Biochemist: The target is Polycomb complex protein BMI-1-A: MSLLKMPLQQLNPHIMCVLCAGYLVDATTIIECLHSFCRSCIVKYLQSSHHCPVCDAEVHKTKPLLHIRPDRPLQDIVNKLVPGLVYDETQSPPGIRRKDRKRRHCSHR

The starting nanobody, numbered sequentially, is: QVQLVESGGGLVQAGGSLKVSCAASGRISRNNVMAWFRQAPGKEREFVSGIIGPGFTRYADSVKGRFTISRDNTKNTVSLQMDSLKPEDTAVYYCAAQRPGLPLTEDPEEYYYWGQGTQVTVSS

Co-folded model of the target and the binder:
């Protein structure tokens, strides 16, 4: 599938983390509902909730961290679509707005 | 269609407390992001606090430790408890909500649903 023919804005809901408002860093997927987040974001969220931030499905009654997994294929897609994600201090590529570039850095570290 | 209605604004002396509330009507799930922004005269609208899910919260640095956002999903209501108020907190406070699945962000341009605002005035 060629994602290069689509504007990045149409793809954003599928490659962004709702918790940090940035593109996925160390993409991590909840096994039960298949929603994905930055690893640091979902680990922090699950310390105070055992439910998915997107759909509210119960991840696990007592041990939610055992029910998330790294999602390398998704992270590879994100890295190809959004160059310079983690340490980008250059101008944004075409199709990325200035405010979108500033939000792309996951601030949870 | 979603409508947001703020309440609880008013006049309070510095050091005092005030609680503002936002009631959502229409199709807002408990997983929609909801946030508070404020706008003082002559300034741009700025992020105050936001909440997603049952209690994942974020605060602007200027209000951390003084303000507490909370959500009652059974009543579809978000509240902002404001303690240790300062004259600099004087502003119109706006409730905002995201479309489903969109992130908690500090950029007001990203929010689709807005209330009319409620005035908070902190006298010295």
């Amino acid at each position: 599938m060629s994602l290069l023919k689509m504007p990045l804005q149409q793809l954003n809901p599928h490659i962004m983390c709702v918790l940090c408002a940035g593109y996925l860093v160390d993409a991590t997927t909840i096994i039960e509902c298949l929603h994905s987040f930055c690893r640091s974001c979902i680990v922090k969220y699950l310390q105070s909730s055992h439910h998915c931030p997107v759909c509210d499905a119960e991840v696990h009654k007592t041990k939610p961290l055992l029910h998330i997994r790294p999602d390398r294929p998704l992270q590879d897609i994100v890295n190809k679509l959004v160059p310079g994600l983690v340490y980008d201090e250059t101008q944004s590529p075409p199709g990325i707005r200035r405010k979108d570039r500033k939000r792309r850095h996951c601030s949870h570290r | 269609q979603v409508q947001l209605v703020e309440s609880g604004g008013g006049l309070v002396q510095a050091g005092g407390s005030l609680k503002v509330s936002c009631a959502a009507s229409g199709r807002i799930s408990r997983n929609n992001v909801m946030a508070w922004f404020r706008q003082a005269p002559g300034k741009e609208r700025e992020f105050v606090s936001g909440i997603i899910g049952p209690g994942f919260t974020r605060y602007a640095d200027s209000v951390k430790g003084r303000f507490t956002i909370s959500r009652d999903n059974t009543k579809n209501t978000v509240s902002l408890q404001m303690d240790s108020l300062k004259p600099e907190d004087t502003a119109v406070y706006y409730c905002a909500a995201q479309r489903p699945g969109l992130p908690l962000t500090e950029d007001p341009e990203e929010y689709y649903y807005w209330g009319q605002g409620t005035q908070v005035t902190v006298s010295s």

Structural biologist: All the structures and binding outcomes here are computed, not measured.

Biochemist: What happens to binding if we go with F56K, in the binder's CDR2?

Structural biologist: It is predicted to weaken. An aromatic ring gives way to a flexible, charged chain, but neither version has a reliable pose, so no contact explains the loss. We keep F56.

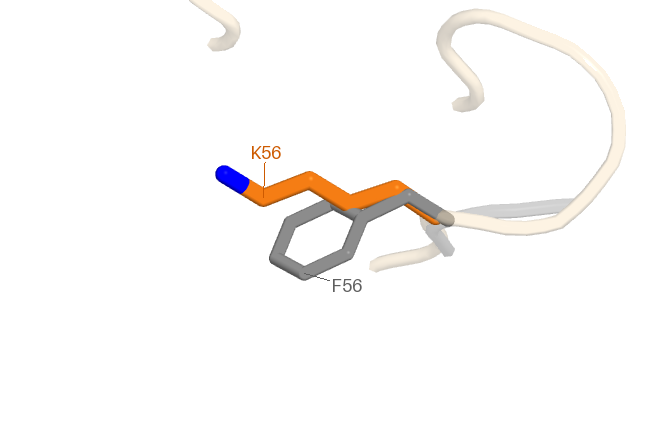
F56K with the old binder overlaid on the new pose, old side chain gray and new orange; target residues, blue elsewhere, are too distant to draw. Each close-up shows one of several predicted models, with close polar atoms joined by dashes; some don't hold up in repeat predictions, and the text doesn't count them.

Biochemist: Does F56H render the binder less effective?

Structural biologist: Yes, in the prediction, and the pose remains uncertain. Histidine keeps a ring but is more polar, so both results may reflect a preference for a hydrophobic side chain. F56 stays.

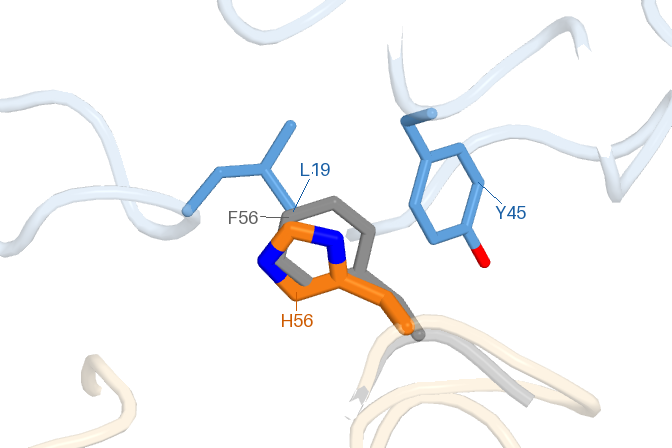
F56H with target L19 and Y45.

Biochemist: Does N32S, in CDR1, improve binding, or is it a liability?

Structural biologist: It improves predicted binding, and the nanobody now settles into a definite pose. Serine makes no consistent target contact, so the smaller side chain may help indirectly, through loop shape. This becomes the working design.

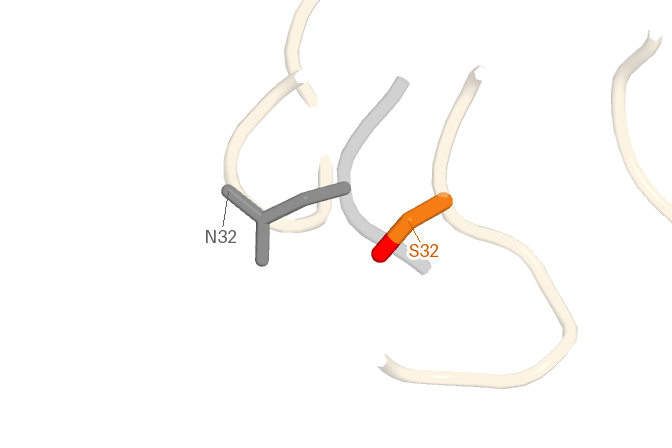
N32S, with no target residue near enough to show.

Biochemist: Does N31G, next door, make the binder stickier?

Structural biologist: No, it is predicted to be far less sticky. Binder N31 hydrogen-bonds to the target's C52 backbone and to D56, and rests against P53 and D56. Glycine has no side chain to do that, and the pose becomes uncertain. We keep N31.

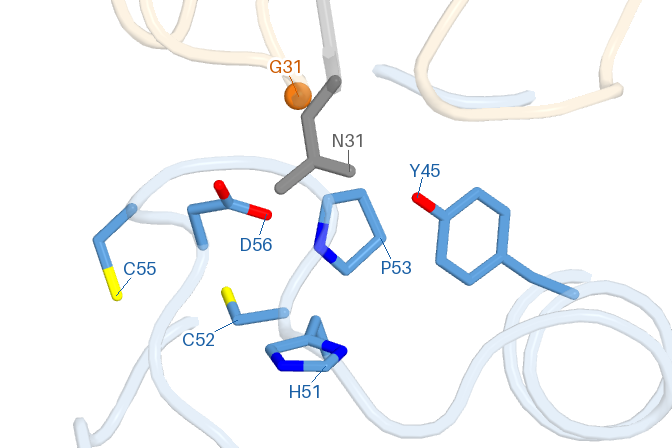
N31G with target C52, P53 and D56.

Biochemist: What happens with P103I, in CDR3?

Structural biologist: Predicted binding gets much weaker. Binder P103 sits against V18 and A21 in a target loop, while the isoleucine variant finds no dependable pose. Both are nonpolar, so proline's compact shape or backbone restraint probably matters. P103 stays.

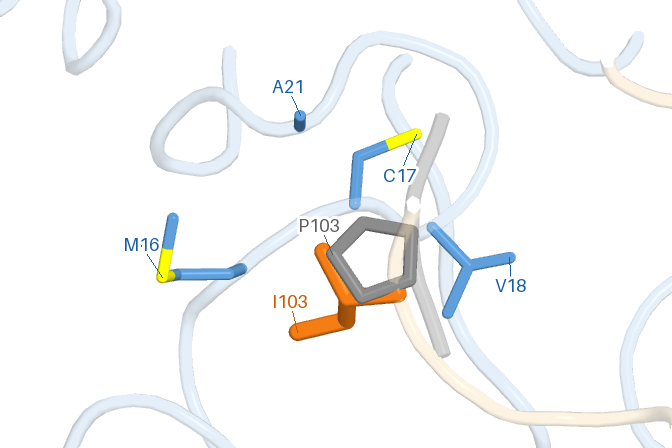
P103I with target V18 and A21.

Biochemist: Does R58L, in CDR2, make the binder less effective?

Structural biologist: Yes, far less, by prediction. Binder R58 donates a hydrogen bond to the backbone of target C20. Leucine's side chain cannot, which plausibly explains why the pose is no longer secure. We keep arginine.

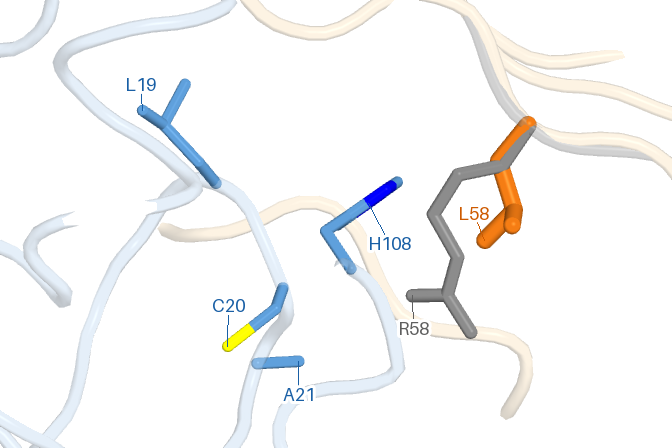
R58L overlaid on the earlier pose, with target L19, C20 and A21.

Biochemist: Is I52W, also in CDR2, an improvement or a liability?

Structural biologist: A large predicted liability. Binder I52 nestles against target L19 and the helix residue Y45. With tryptophan there is no clear pose, perhaps because its double ring is too bulky for that space. I52 stays.

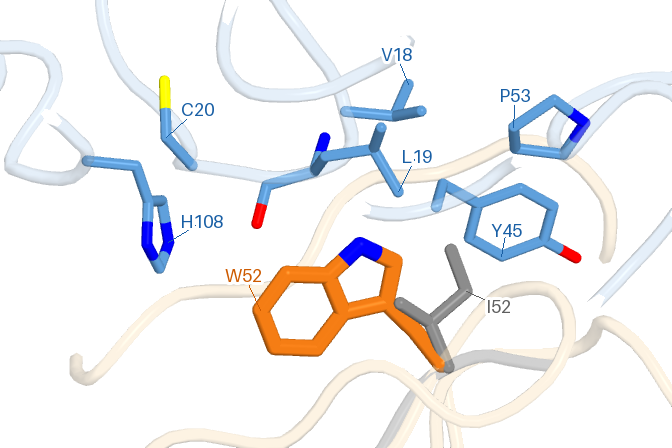
I52W overlaid on the earlier pose, with target L19 and Y45.

Biochemist: Does N31Y make the binder stickier?

Structural biologist: No, predicted binding falls steeply and the pose is unresolved. Tyrosine can hydrogen-bond, but probably overshoots the target's C52 backbone and D56, which asparagine's short amide reaches. N31 remains.

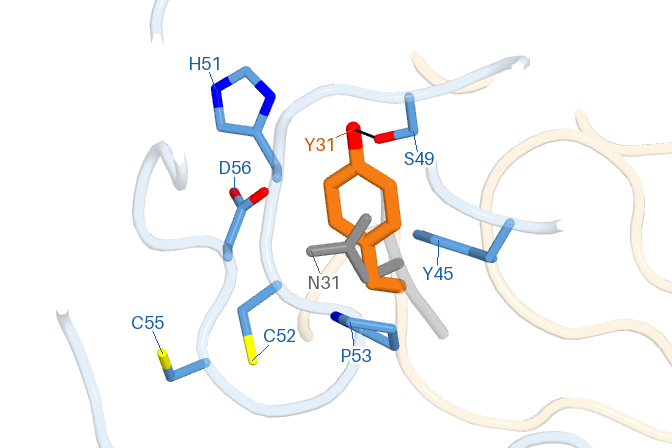
N31Y with target C52, P53 and D56.

Biochemist: What happens if we combine G53V and P54T in CDR2 with T105M in CDR3?

Structural biologist: Predicted binding gets much weaker. In the working design, G53 grazes target Y45, P54 lies against target S48 and S49, and T105 brushes target A21. The variant has no trustworthy pose. Crowding or a reshaped CDR2 could be responsible, but no single substitution can be blamed. None is kept.

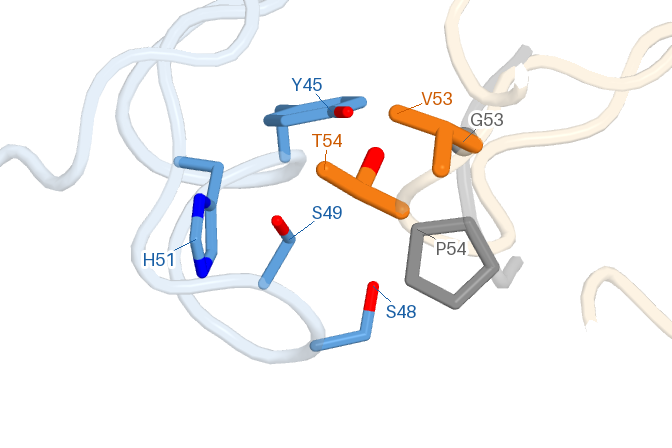
G53V and P54T overlaid on the earlier pose, with target Y45, S48 and S49.

Biochemist: Does N31P, together with Y112D in CDR3, leave the binder less effective?

Structural biologist: Yes, it is predicted to bind less well, and its placement is uncertain. Proline cannot donate N31's hydrogen bonds, while binder Y112 has no regular target contact to lose. That makes position 31 the likelier cause, though this pair cannot prove it. We take neither.

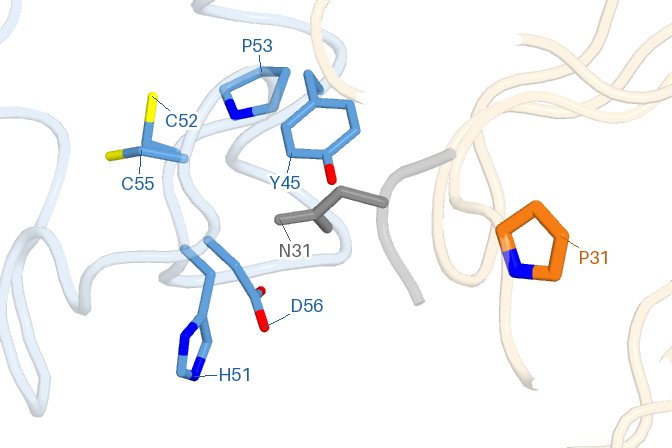
N31P overlaid on the earlier pose, with target C52, P53 and D56.

Biochemist: Do R30Y in CDR1, with T57D and R58I in CDR2, improve binding, or are they a liability?

Structural biologist: A major predicted liability, with no reliable pose. Binder R30 lies against target H51 and D56, hydrogen-bonding to the histidine and forming a salt bridge with the aspartate. Tyrosine lacks that charge, and isoleucine cannot make R58's bond to the target's C20 backbone. Binder T57 only skims target K44. The effects cannot be separated, and all three are dropped.

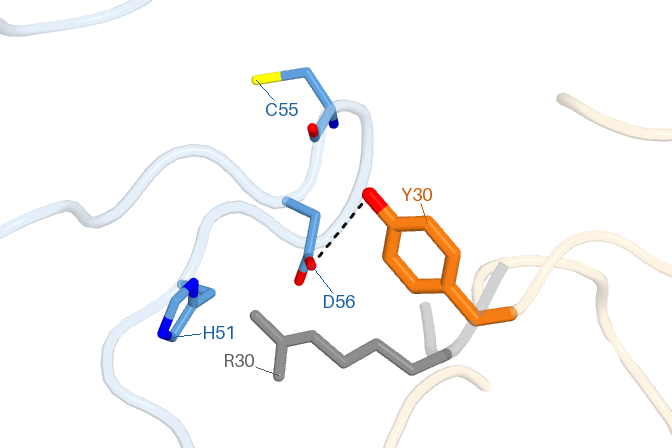
R30Y with target H51, C55 and D56.

Biochemist: Does L102G, in CDR3, make the binder stickier?

Structural biologist: Yes, much stickier in the prediction. Leucine and glycine both make only glancing contact with target V18, so the contacts don't explain it. Glycine's backbone freedom may let neighboring binder residues seat better. L102G joins the working design.

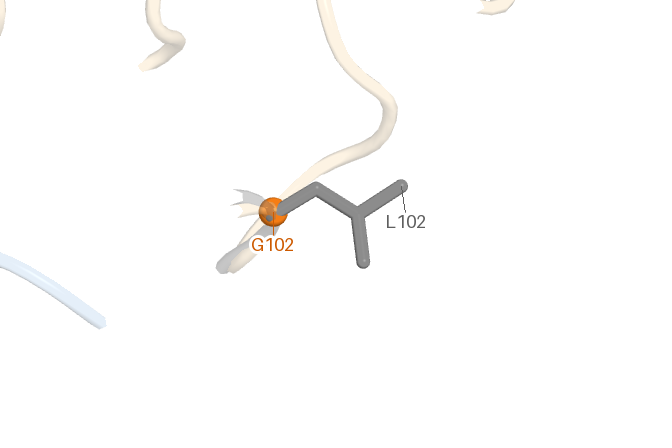
L102G, with no target residue close enough to draw.

Biochemist: What happens with E106P, further along CDR3?

Structural biologist: Nothing really; predicted binding is roughly unchanged. Neither glutamate nor proline stays in contact with the target, which fits a tolerant position. The working design keeps E106.

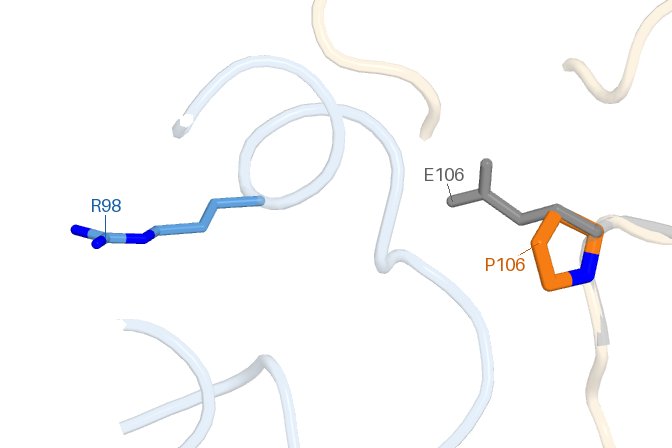
E106P with target R98.

Biochemist: Does pairing G55S, in CDR2, with E106P render the binder less effective?

Structural biologist: No, it is predicted to be more effective. Binder G55 merely brushes S48 on the target helix, whereas serine's hydroxyl allows a hydrogen bond to it. Binder P106 still makes no lasting contact and is neutral alone, so G55S probably supplies the gain. Both are carried forward.

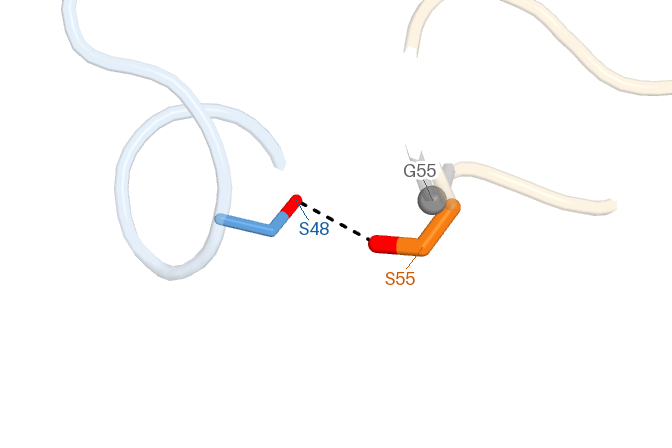
G55S with target S48.

Biochemist: Does P54L improve binding, or is it a liability?

Structural biologist: It's a large liability in the prediction. Binder P54 fits against target S48 and S49, but leucine, although larger, holds no stable contact. The rigid ring probably both fits this polar patch and shapes CDR2. We keep P54.

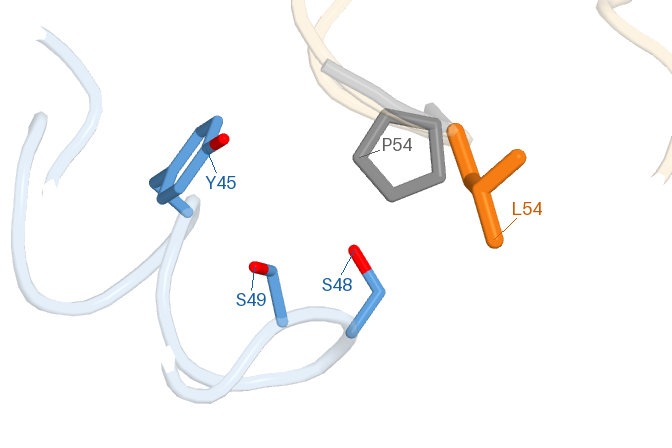
P54L with target Y45, S48 and S49.

Biochemist: Do T105S, E110T and Y112D, all in CDR3, make the binder stickier?

Structural biologist: Yes, predicted binding improves. Binder position 105 just grazes target A21 as either threonine or serine, and positions 110 and 112 have no persistent contact before or after. The contacts offer no explanation, and no one substitution can take the credit. All three enter the working design.

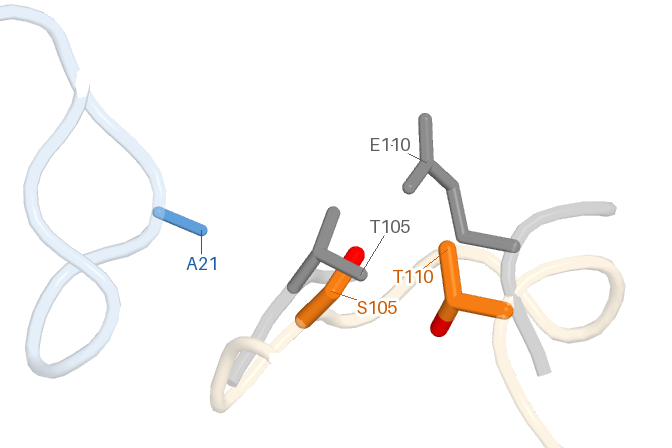
T105S and E110T with target A21.

Biochemist: What happens to binding with L104Q, in the same loop?

Structural biologist: It is predicted to weaken. Binder L104 makes a backbone-to-backbone hydrogen bond with target V18. Glutamine keeps it and adds one to the target's L19 backbone, yet fares worse. Stripping water from the polar amide may cost more than the new bond returns. L104 stays.

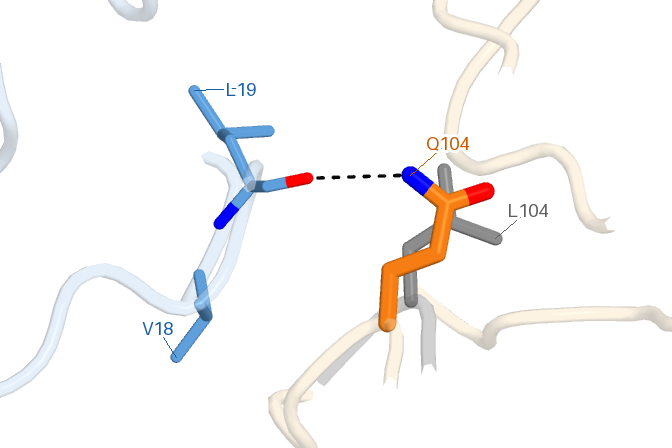
L104Q with target V18 and L19.

Biochemist: Which design comes out best overall?

Structural biologist: The one carrying N32S, G55S, L102G, T105S, E106P, E110T and Y112D. It is predicted to bind far better than the start, with a confidently modelled interface: QVQLVESGGGLVQAGGSLKVSCAASGRISRNSVMAWFRQAPGKEREFVSGIIGPSFTRYADSVKGRFTISRDNTKNTVSLQMDSLKPEDTAVYYCAAQRPGGPLSPDPETYDYWGQGTQVTVSS

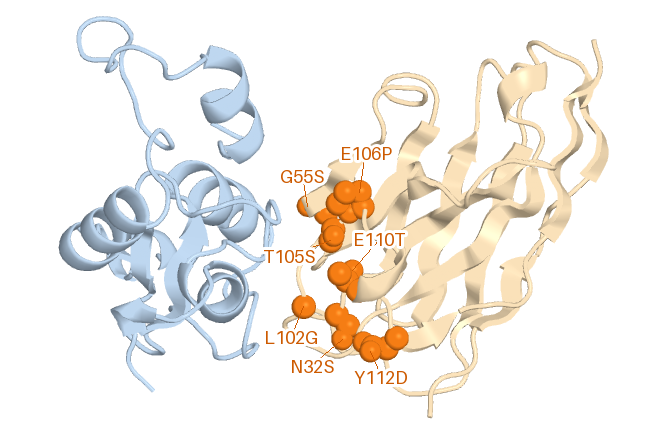
The final complex, target pale blue and binder pale orange, with side chains that differ from the start as orange spheres.

Biochemist: So what does this target want from a binder?

Structural biologist: The predictions favor a hydrophobic center with well-placed polar contacts around it. In CDR2, binder I52 covers target L19 and Y45, while F56 meets target L19, C41, K44, Y45 and H108. That suggests a medium aliphatic side chain at 52 and a nonpolar ring at 56. Nearby, the binder does best with proline at 54 against target S48 and S49, serine at 55 bonding to S48, and arginine at 58 reaching the target's C20 backbone.

In CDR1, positively charged R30 pairs with target D56 and bonds to H51. The short amide of binder N31 rests on target P53 and D56, and in the final model bonds to the target's V54 backbone. In CDR3, binder P103 covers target V18 and A21, and L104 bonds to V18 through its backbone. Small residues are favored at binder positions 32 and 102, apparently for indirect reasons.

The predictions argue against removing the binder's two contact prolines or arginines, replacing N31, putting tryptophan at 52, or making 56 or 104 more polar, even when that adds a hydrogen bond.